# Shaping a nanobody against a DUF1905 protein

The starting design is a nanobody that rests mainly through CDR1 and CDR2 on an aromatic face of its target, a DUF1905 domain-containing protein from the Terrabacteria group. All structures and binding outcomes here come from computation, not measurement.

Target: MHIVFDGEIIFWRGPAPWYFVTVPEVESREIKAISNVVTYGWGVIPVRVRIGDTEWKTSLFPKDDRYLVPIKADIRKAEQLEEGDEVTVELEIQE

Starting design: QVQLVESGGGLVQPGRSLRLSCAASGYTEPILYAAWYRQAPGKQRELVASITIFGSTNYADSVKGRFTISRDNGKNTVYLQMNSLKPEDTAVYYCNVGVGEYWGQGTQVTVSS

Predicted complex (target, then binder):
Amino acid sequence: MHIVFDGEIIFWRGPAPWYFVTVPEVESREIKAISNVVTYGWGVIPVRVRIGDTEWKTSLFPKDDRYLVPIKADIRKAEQLEEGDEVTVELEIQE
Amino acid sequence: QVQLVESGGGLVQPGRSLRLSCAASGYTEPILYAAWYRQAPGKQRELVASITIFGSTNYADSVKGRFTISRDNGKNTVYLQMNSLKPEDTAVYYCNVGVGEYWGQGTQVTVSS
């Protein structure tokens, strides 16, 4: 499954702070429909992500009927990303 | 370099409790996902408990109501509280962080009279 969307970098304050981009509602429903086949178990989904020129592997984390894409510090540094920035996100989920 | 160190294992009598700890060093951001797995002799490694950064937890049916996974938000440390231990809980327990990305060396738990 290949998904492309635009989203805003958000900062989750805690209790353990982390940066994310939220997958939109429609795309989140498409991902949930295949989650039983692609999850590590219990809803966390392995994914390959691209933002700008950087591609990396991470996982999608379910929250509030959406999935969140974690954006780790070395990616944010490489792509000069900050809270509030609008980015185009490409996801690849191997079915 | 990320390193995981499990501690808290040992030999205990049935019905007793143990608390396992998994300390992550070299990890520059809070833990997004952690899990405890166990492997008994001659068996496959099985998922016991998991916790996400959002506090969502899941447990294997065999440990529900007896085991509790938790995390210390300030220390990149994950715990497994194991109550009402049974001989069938005997295994090497492994900490996993990052959904299969990093593994500890394991800590032995033996429940025996």
């Amino acid at each position: 499954m290949h998904i492309v969307f635009d989203g805003e970098i958000i900062f989750w304050r805690g209790p353990a702070p982390w940066y994310f981009v939220t997958v939109p509602e429609v795309e989140s429903r498409e991902i949930k429909a295949i989650s039983n086949v692609v999850t590590y178990g219990w809803g966390v989904i392995p994914v390959r992500v691209r933002i700008g020129d950087t591609e990396w592997k991470t996982s999608l984390f379910p929250k509030d009927d959406r999935y969140l894409v974690p954006i780790k510090a070395d990616i944010r540094k490489a792509e000069q990303l900050e809270e509030g920035d609008e980015v185009t996100v490409e996801l690849e989920i191997q079915e | 370099q990320v390193q995981l160190v499990e501690s808290g294992g040992g030999l205990v009598q049935p019905g007793r409790s143990l608390r396992l700890s998994c300390a992550a060093s070299g990890y520059t951001e809070p833990i997004l996902y952690a899990a405890w797995y166990r492997q008994a002799p001659g068996k496959q490694r099985e998922l016991v408990a998991s916790i996400t950064i959002f506090g969502s937890t899941n447990y294997a049916d065999s440990v529900k109501g007896r085991f509790t996974i938790s995390r210390d938000n300030g220390k990149n440390t994950v715990y497994l509280q194991m109550n009402s231990l049974k001989p069938e809980d005997t295994a090497v327990y492994y900490c996993n962080v990052g959904v299969g990305e990093y593994w500890g060396q394991g800590t032995q738990v033996t429940v025996s009279s």

Numbering is sequential along each chain. Binder L32, I53 and F54 cover the patch around target W18, F20 and F61, while binder E29 pairs with target R76. Binder L47, S50 and N58 meet target W42. Mutated positions always belong to the binder.

## The aromatic patch and its borders

What follows from I to V at position 53 and G to E at position 98? I53 touches target A16 and W18, while G98 has no stable partner. Computed binding goes up, and this candidate becomes the parent sequence. V53 adds target F20, and E98 grazes target K72. The smaller valine may fit better, though either mutation could be responsible.

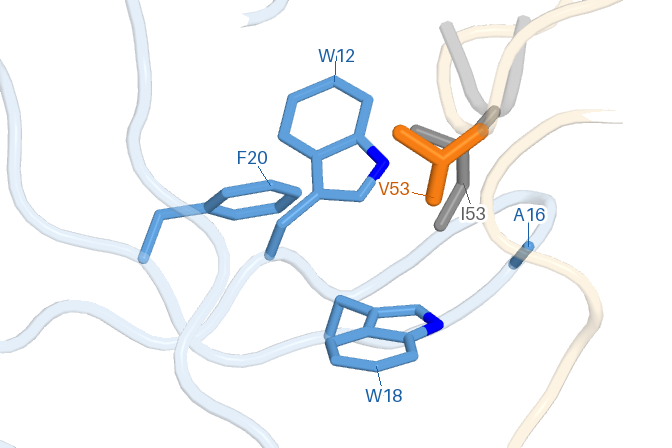
I to V at position 53 near target A16, W18 and F20, with the old side chain gray, the new orange and the target blue. Throughout, dashed lines are the polar contacts of just the one model drawn; only those that persist from model to model count as bonds in the text.

How about Y to L at position 33 and V to R at position 99? Y33 meets target V44 and F61; V99 meets target Y40. Computed binding holds about level, so the parent sequence stays. L33 adds target Y40, and R99 adds target P46 and hydrogen bonds to target T58 and S59. Binder V53 loses target F20, perhaps offsetting these gains.

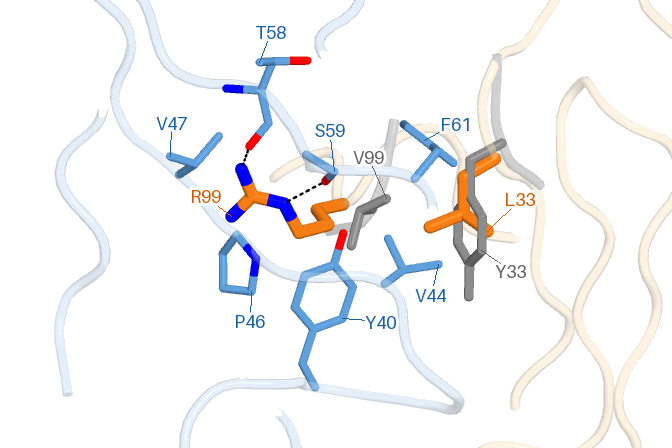
Y to L at position 33 and V to R at position 99, near target Y40 and S59.

What do E to Y at position 29 and N to M at position 58 do? E29 engages target W18, K72, A73 and R76; N58 touches target W42. Computed binding drops sharply. M58 keeps its partner, but Y29 retains only target W18. Losing the salt bridge and the hydrogen bond to target A73 is the likely cost.

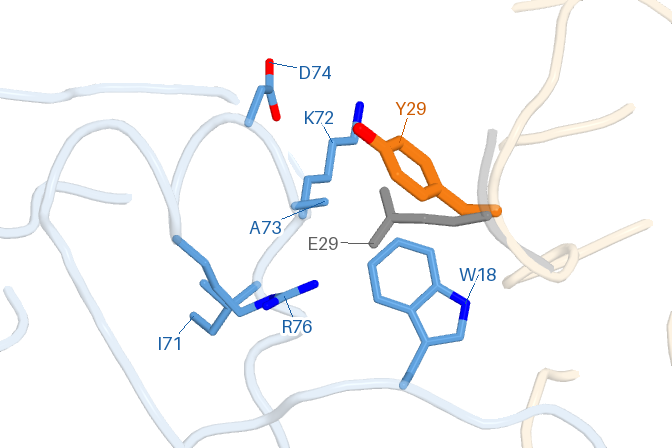
E to Y at position 29, near target W18, A73 and R76.

What comes of T to L at position 52, V to L at position 53 and V to M at position 99? T52 touches target F61, V53 target A16, W18 and F20, and V99 target Y40. The result is a large fall in computed binding. L53 adds target W12 and M99 adds target V44, but the extra bulk may fit poorly.

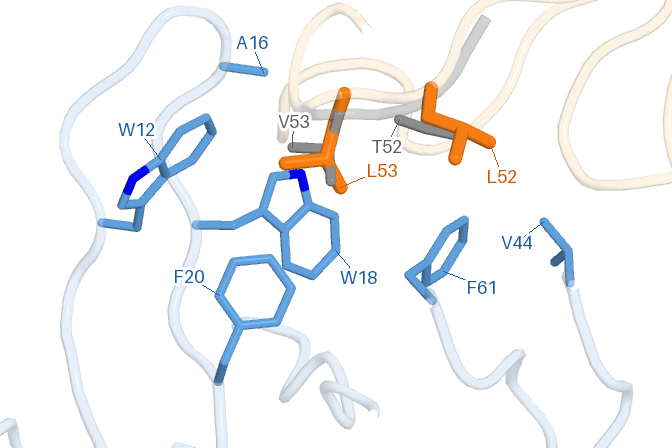
T to L at position 52 and V to L at position 53, near target W18 and F61.

How do P to L at position 30 and F to W at position 54 fare? P30 lies along target A16, P17 and W18; F54 contacts target W12, F20, K63 and L68. Computed binding goes far down. The nanobody cannot be placed reliably, so no contacts explain the fall.

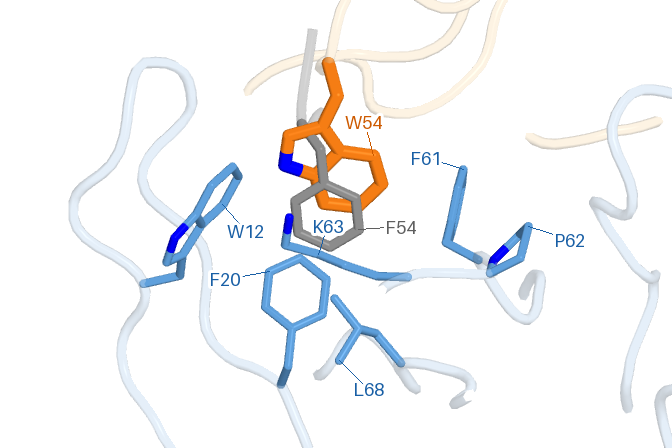
F to W at position 54, near target W12, F20 and L68.

What about L to F at position 32, Y to M at position 59 and V to E at position 99? L32 meets target W18, F20, F61 and P70, Y59 brushes target W42, and V99 touches target Y40. Computed binding declines. E99 adds target T58 and S59, and binder E101 pairs with target K72. However, F32 loses target F20, and binder P30, Y33 and T52 also shed contacts, suggesting disturbed central packing.

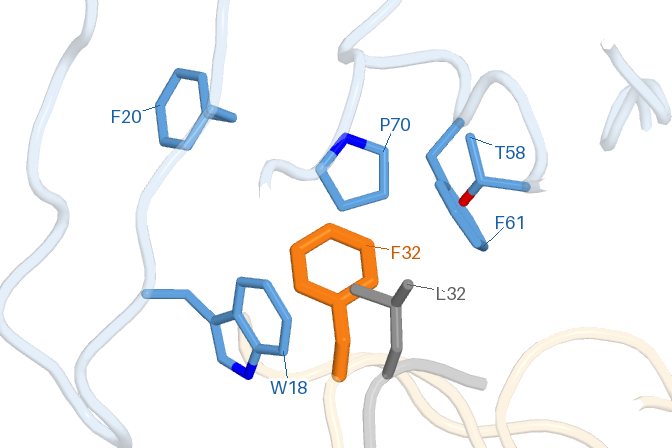
L to F at position 32, near target W18, F20 and F61.

Where do V to S at position 53 and N to V at position 58 lead? V53 sits against target A16, W18 and F20, and N58 against target W42. Computed binding falls steeply. Both replacements only skim the target, although binder Y37 gains target W42. Small, polar serine probably covers the aromatic patch poorly.

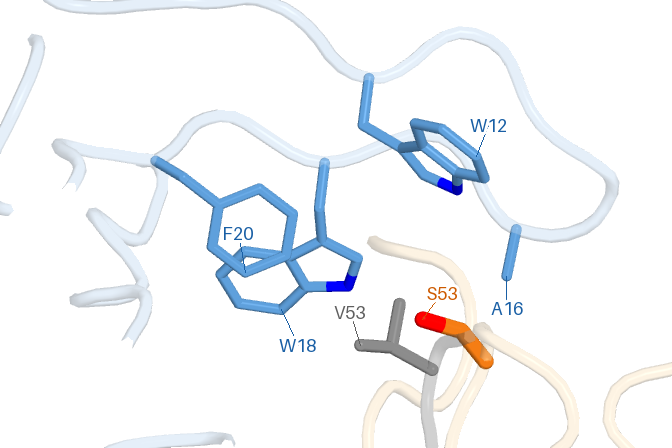
V to S at position 53, near target A16, W18 and F20.

## CDR3 and the neighbouring CDR1

What happens with I to M at position 31, V to R at position 99 and E to D at position 101? I31 grazes target A16 and W18, V99 touches target Y40, and E101 has no lasting contact. Computed binding rises, making this the parent sequence. Of the three, only R99 steadily touches the target, at Y40, P46 and K57. Its long chain may pack well enough to outweigh that lysine's like charge, but its contribution is not isolated.

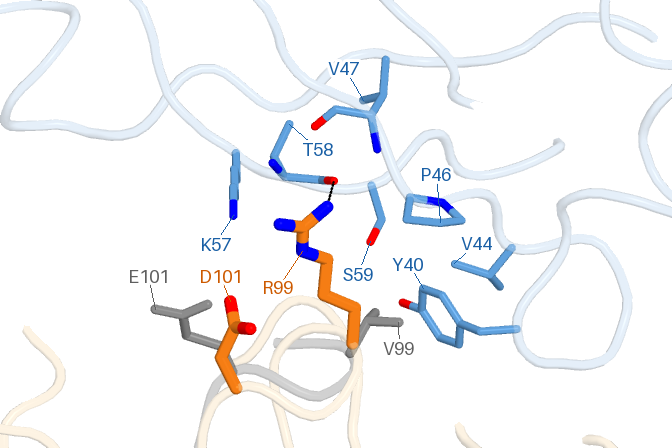
V to R at position 99 and E to D at position 101, with target Y40, P46 and K57.

What is the effect of P to G at position 30 and Y to L at position 33? P30 rests on target A16 and W18; Y33 now meets target Y40, V44 and F61. Computed binding goes down. L33 keeps those partners, while G30 retains only the backbone hydrogen bond to target W18. Removing both rings may thin the packing.

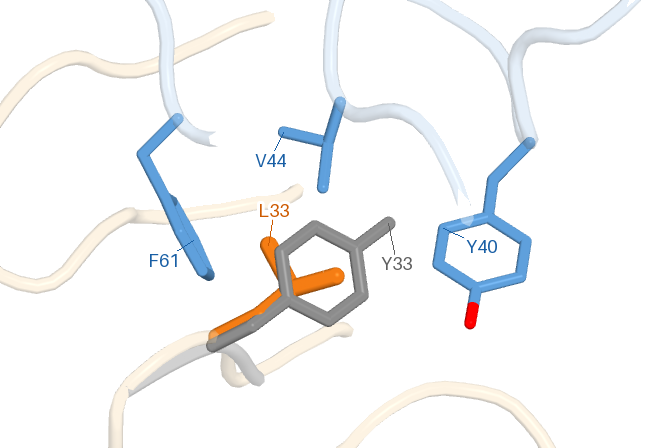
Y to L at position 33, near target Y40, V44 and F61.

And if T to K at position 57 joins those same two mutations? Unlike P30 and Y33, T57 has no regular target partner. Computed binding is lower than for the parent sequence. K57 finds no partner either, and G30 and L33 behave as before, so that pair probably carries the cost.

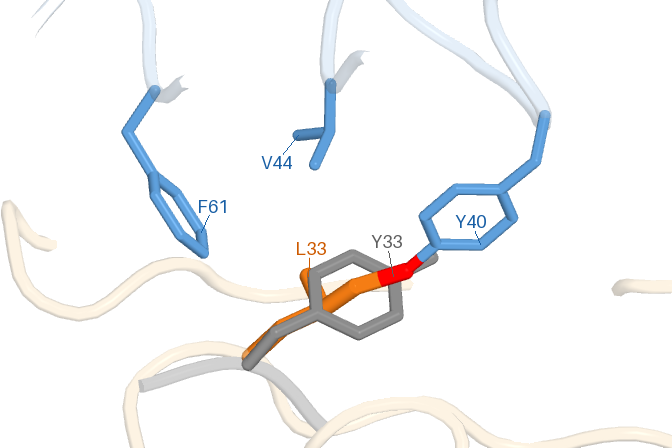
Y to L at position 33 in this candidate, beside target Y40, V44 and F61.

## CDR2 and the central surface

How does the interface respond to V to Y at position 53 and Y to W at position 59? V53 contacts target A16, W18 and F20; Y59 skims target W42. Computed binding plunges. W59 remains peripheral, while Y53 hydrogen bonds to the target backbone at W12, G14 and A16. Its ring may displace the binder, since binder E29, F54 and N73 lose their links to target R76, F61 and P15, respectively.

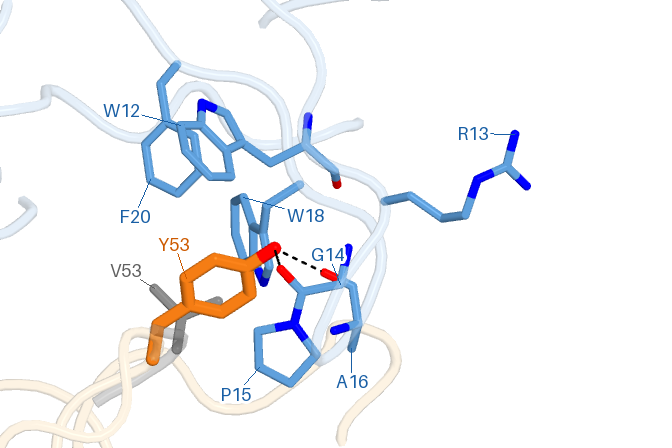
V to Y at position 53, near target W12, G14 and A16.

What results from P to W at position 30, T to I at position 52 and R to L at position 99? P30 touches target A16 and W18, T52 target F61, and R99 target Y40, P46 and K57. Computed binding is much lower. I52 keeps its partner, W30 lies against target A16 and P17, and L99 against target Y40 and V44. Binder Y33 and V53 lose contacts, suggesting a shifted fit.

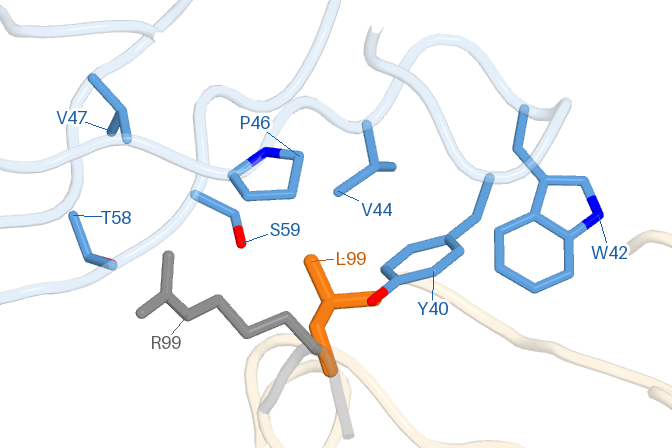
R to L at position 99, near target Y40, V44 and P46.

What of Y to I at position 33, V to L at position 53 and R to L at position 99? Y33 and R99 share target Y40, while V53 meets target A16, W18 and F20. Computed binding decreases. I33 and L99 leave target Y40 for W42, and L53 gains target F61 as binder F54 loses it. Uncovering target Y40 may contribute.

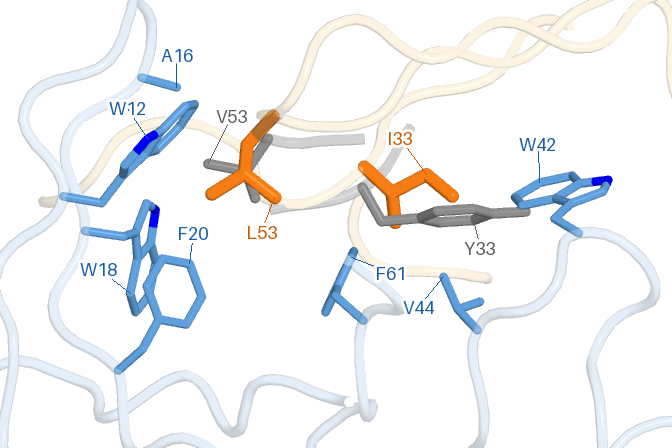
Y to I at position 33 and V to L at position 53, near target W42 and F61.

How do S to F at position 50 and T to Y at position 52 play out? The old residues touch target W42 and F61, respectively. Computed binding sinks a long way. Both contacts persist, but F50 gains target V44 as binder Y33 loses it. The new rings probably crowd this area.

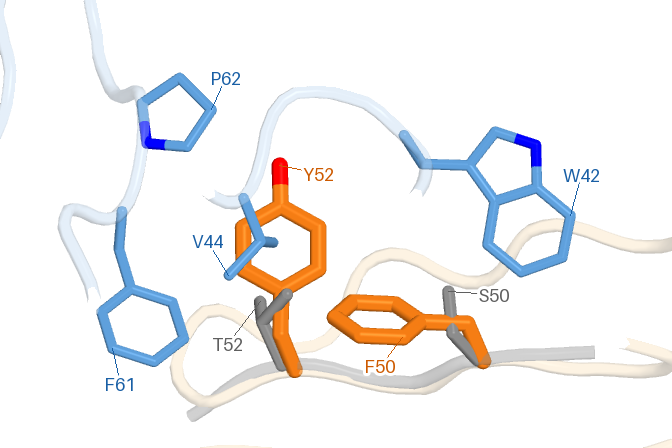
S to F at position 50 and T to Y at position 52, near target W42 and F61.

## The CDR1 edge

What follows E to R at position 29 and V to L at position 53? E29 forms the salt bridge to target R76, and V53 covers target A16, W18 and F20. Computed binding drops heavily. No dependable bound arrangement emerges, though repulsion between the new arginine and target R76 is plausible.

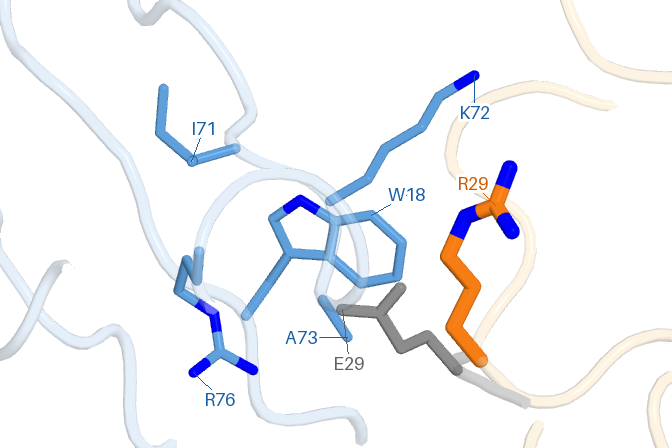
E to R at position 29, near target K72, A73 and R76.

What does P to G at position 30 do alongside A to E at position 34? P30 touches target A16 and W18; A34 has no consistent contact. Computed binding goes up, and both mutations are kept. G30 holds only the backbone hydrogen bond to target W18, and E34 has no steady partner. Binder F54 loses target F61, but binder E98 gains hydrogen bonds to target T58 and S59, suggesting an indirect benefit.

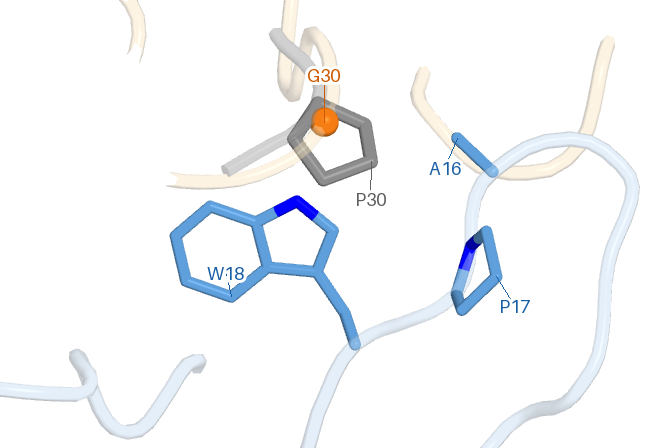
P to G at position 30, near target A16, P17 and W18.

## The whole interface

This last candidate is the best overall, with predicted binding far above the start and a confidently modelled interface. It carries G30, M31, E34, V53, E98, R99 and D101.

Final design: QVQLVESGGGLVQPGRSLRLSCAASGYTEGMLYEAWYRQAPGKQRELVASITVFGSTNYADSVKGRFTISRDNGKNTVYLQMNSLKPEDTAVYYCNVERGDYWGQGTQVTVSS

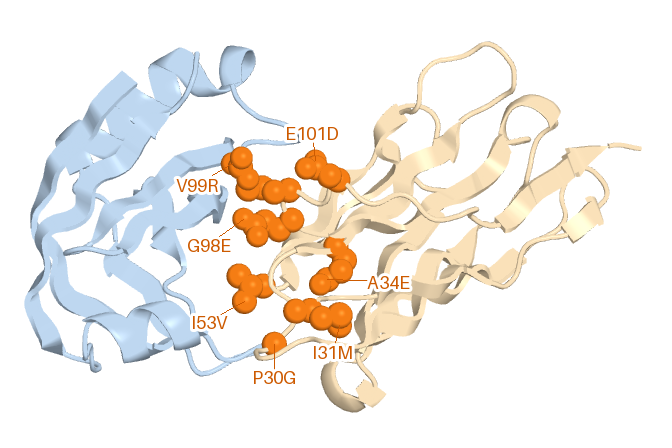
The final complex, with the target pale blue, the binder pale orange and side chains that differ from the start as orange spheres.

The predictions favor a hydrophobic centre of binder L32, Y33, V53 and F54 over the surface around target W18, F20 and F61. At the edges, they favor acidic E29 facing target R76, a hydrogen bond acceptor at position 98 for target T58 and S59, and a long arginine at position 99 along target P46. Binder L47, S50 and N58 cover target W42. Position 30 contributes a backbone hydrogen bond, with glycine favored only alongside E34.

The predictions disfavor replacing E29, enlarging positions 30, 32, 50, 52 or 54, and putting serine, leucine or tyrosine at position 53. These mutations all come in combinations, so individual blame remains an inference. On this surface, a close fit appears to matter more than added contacts.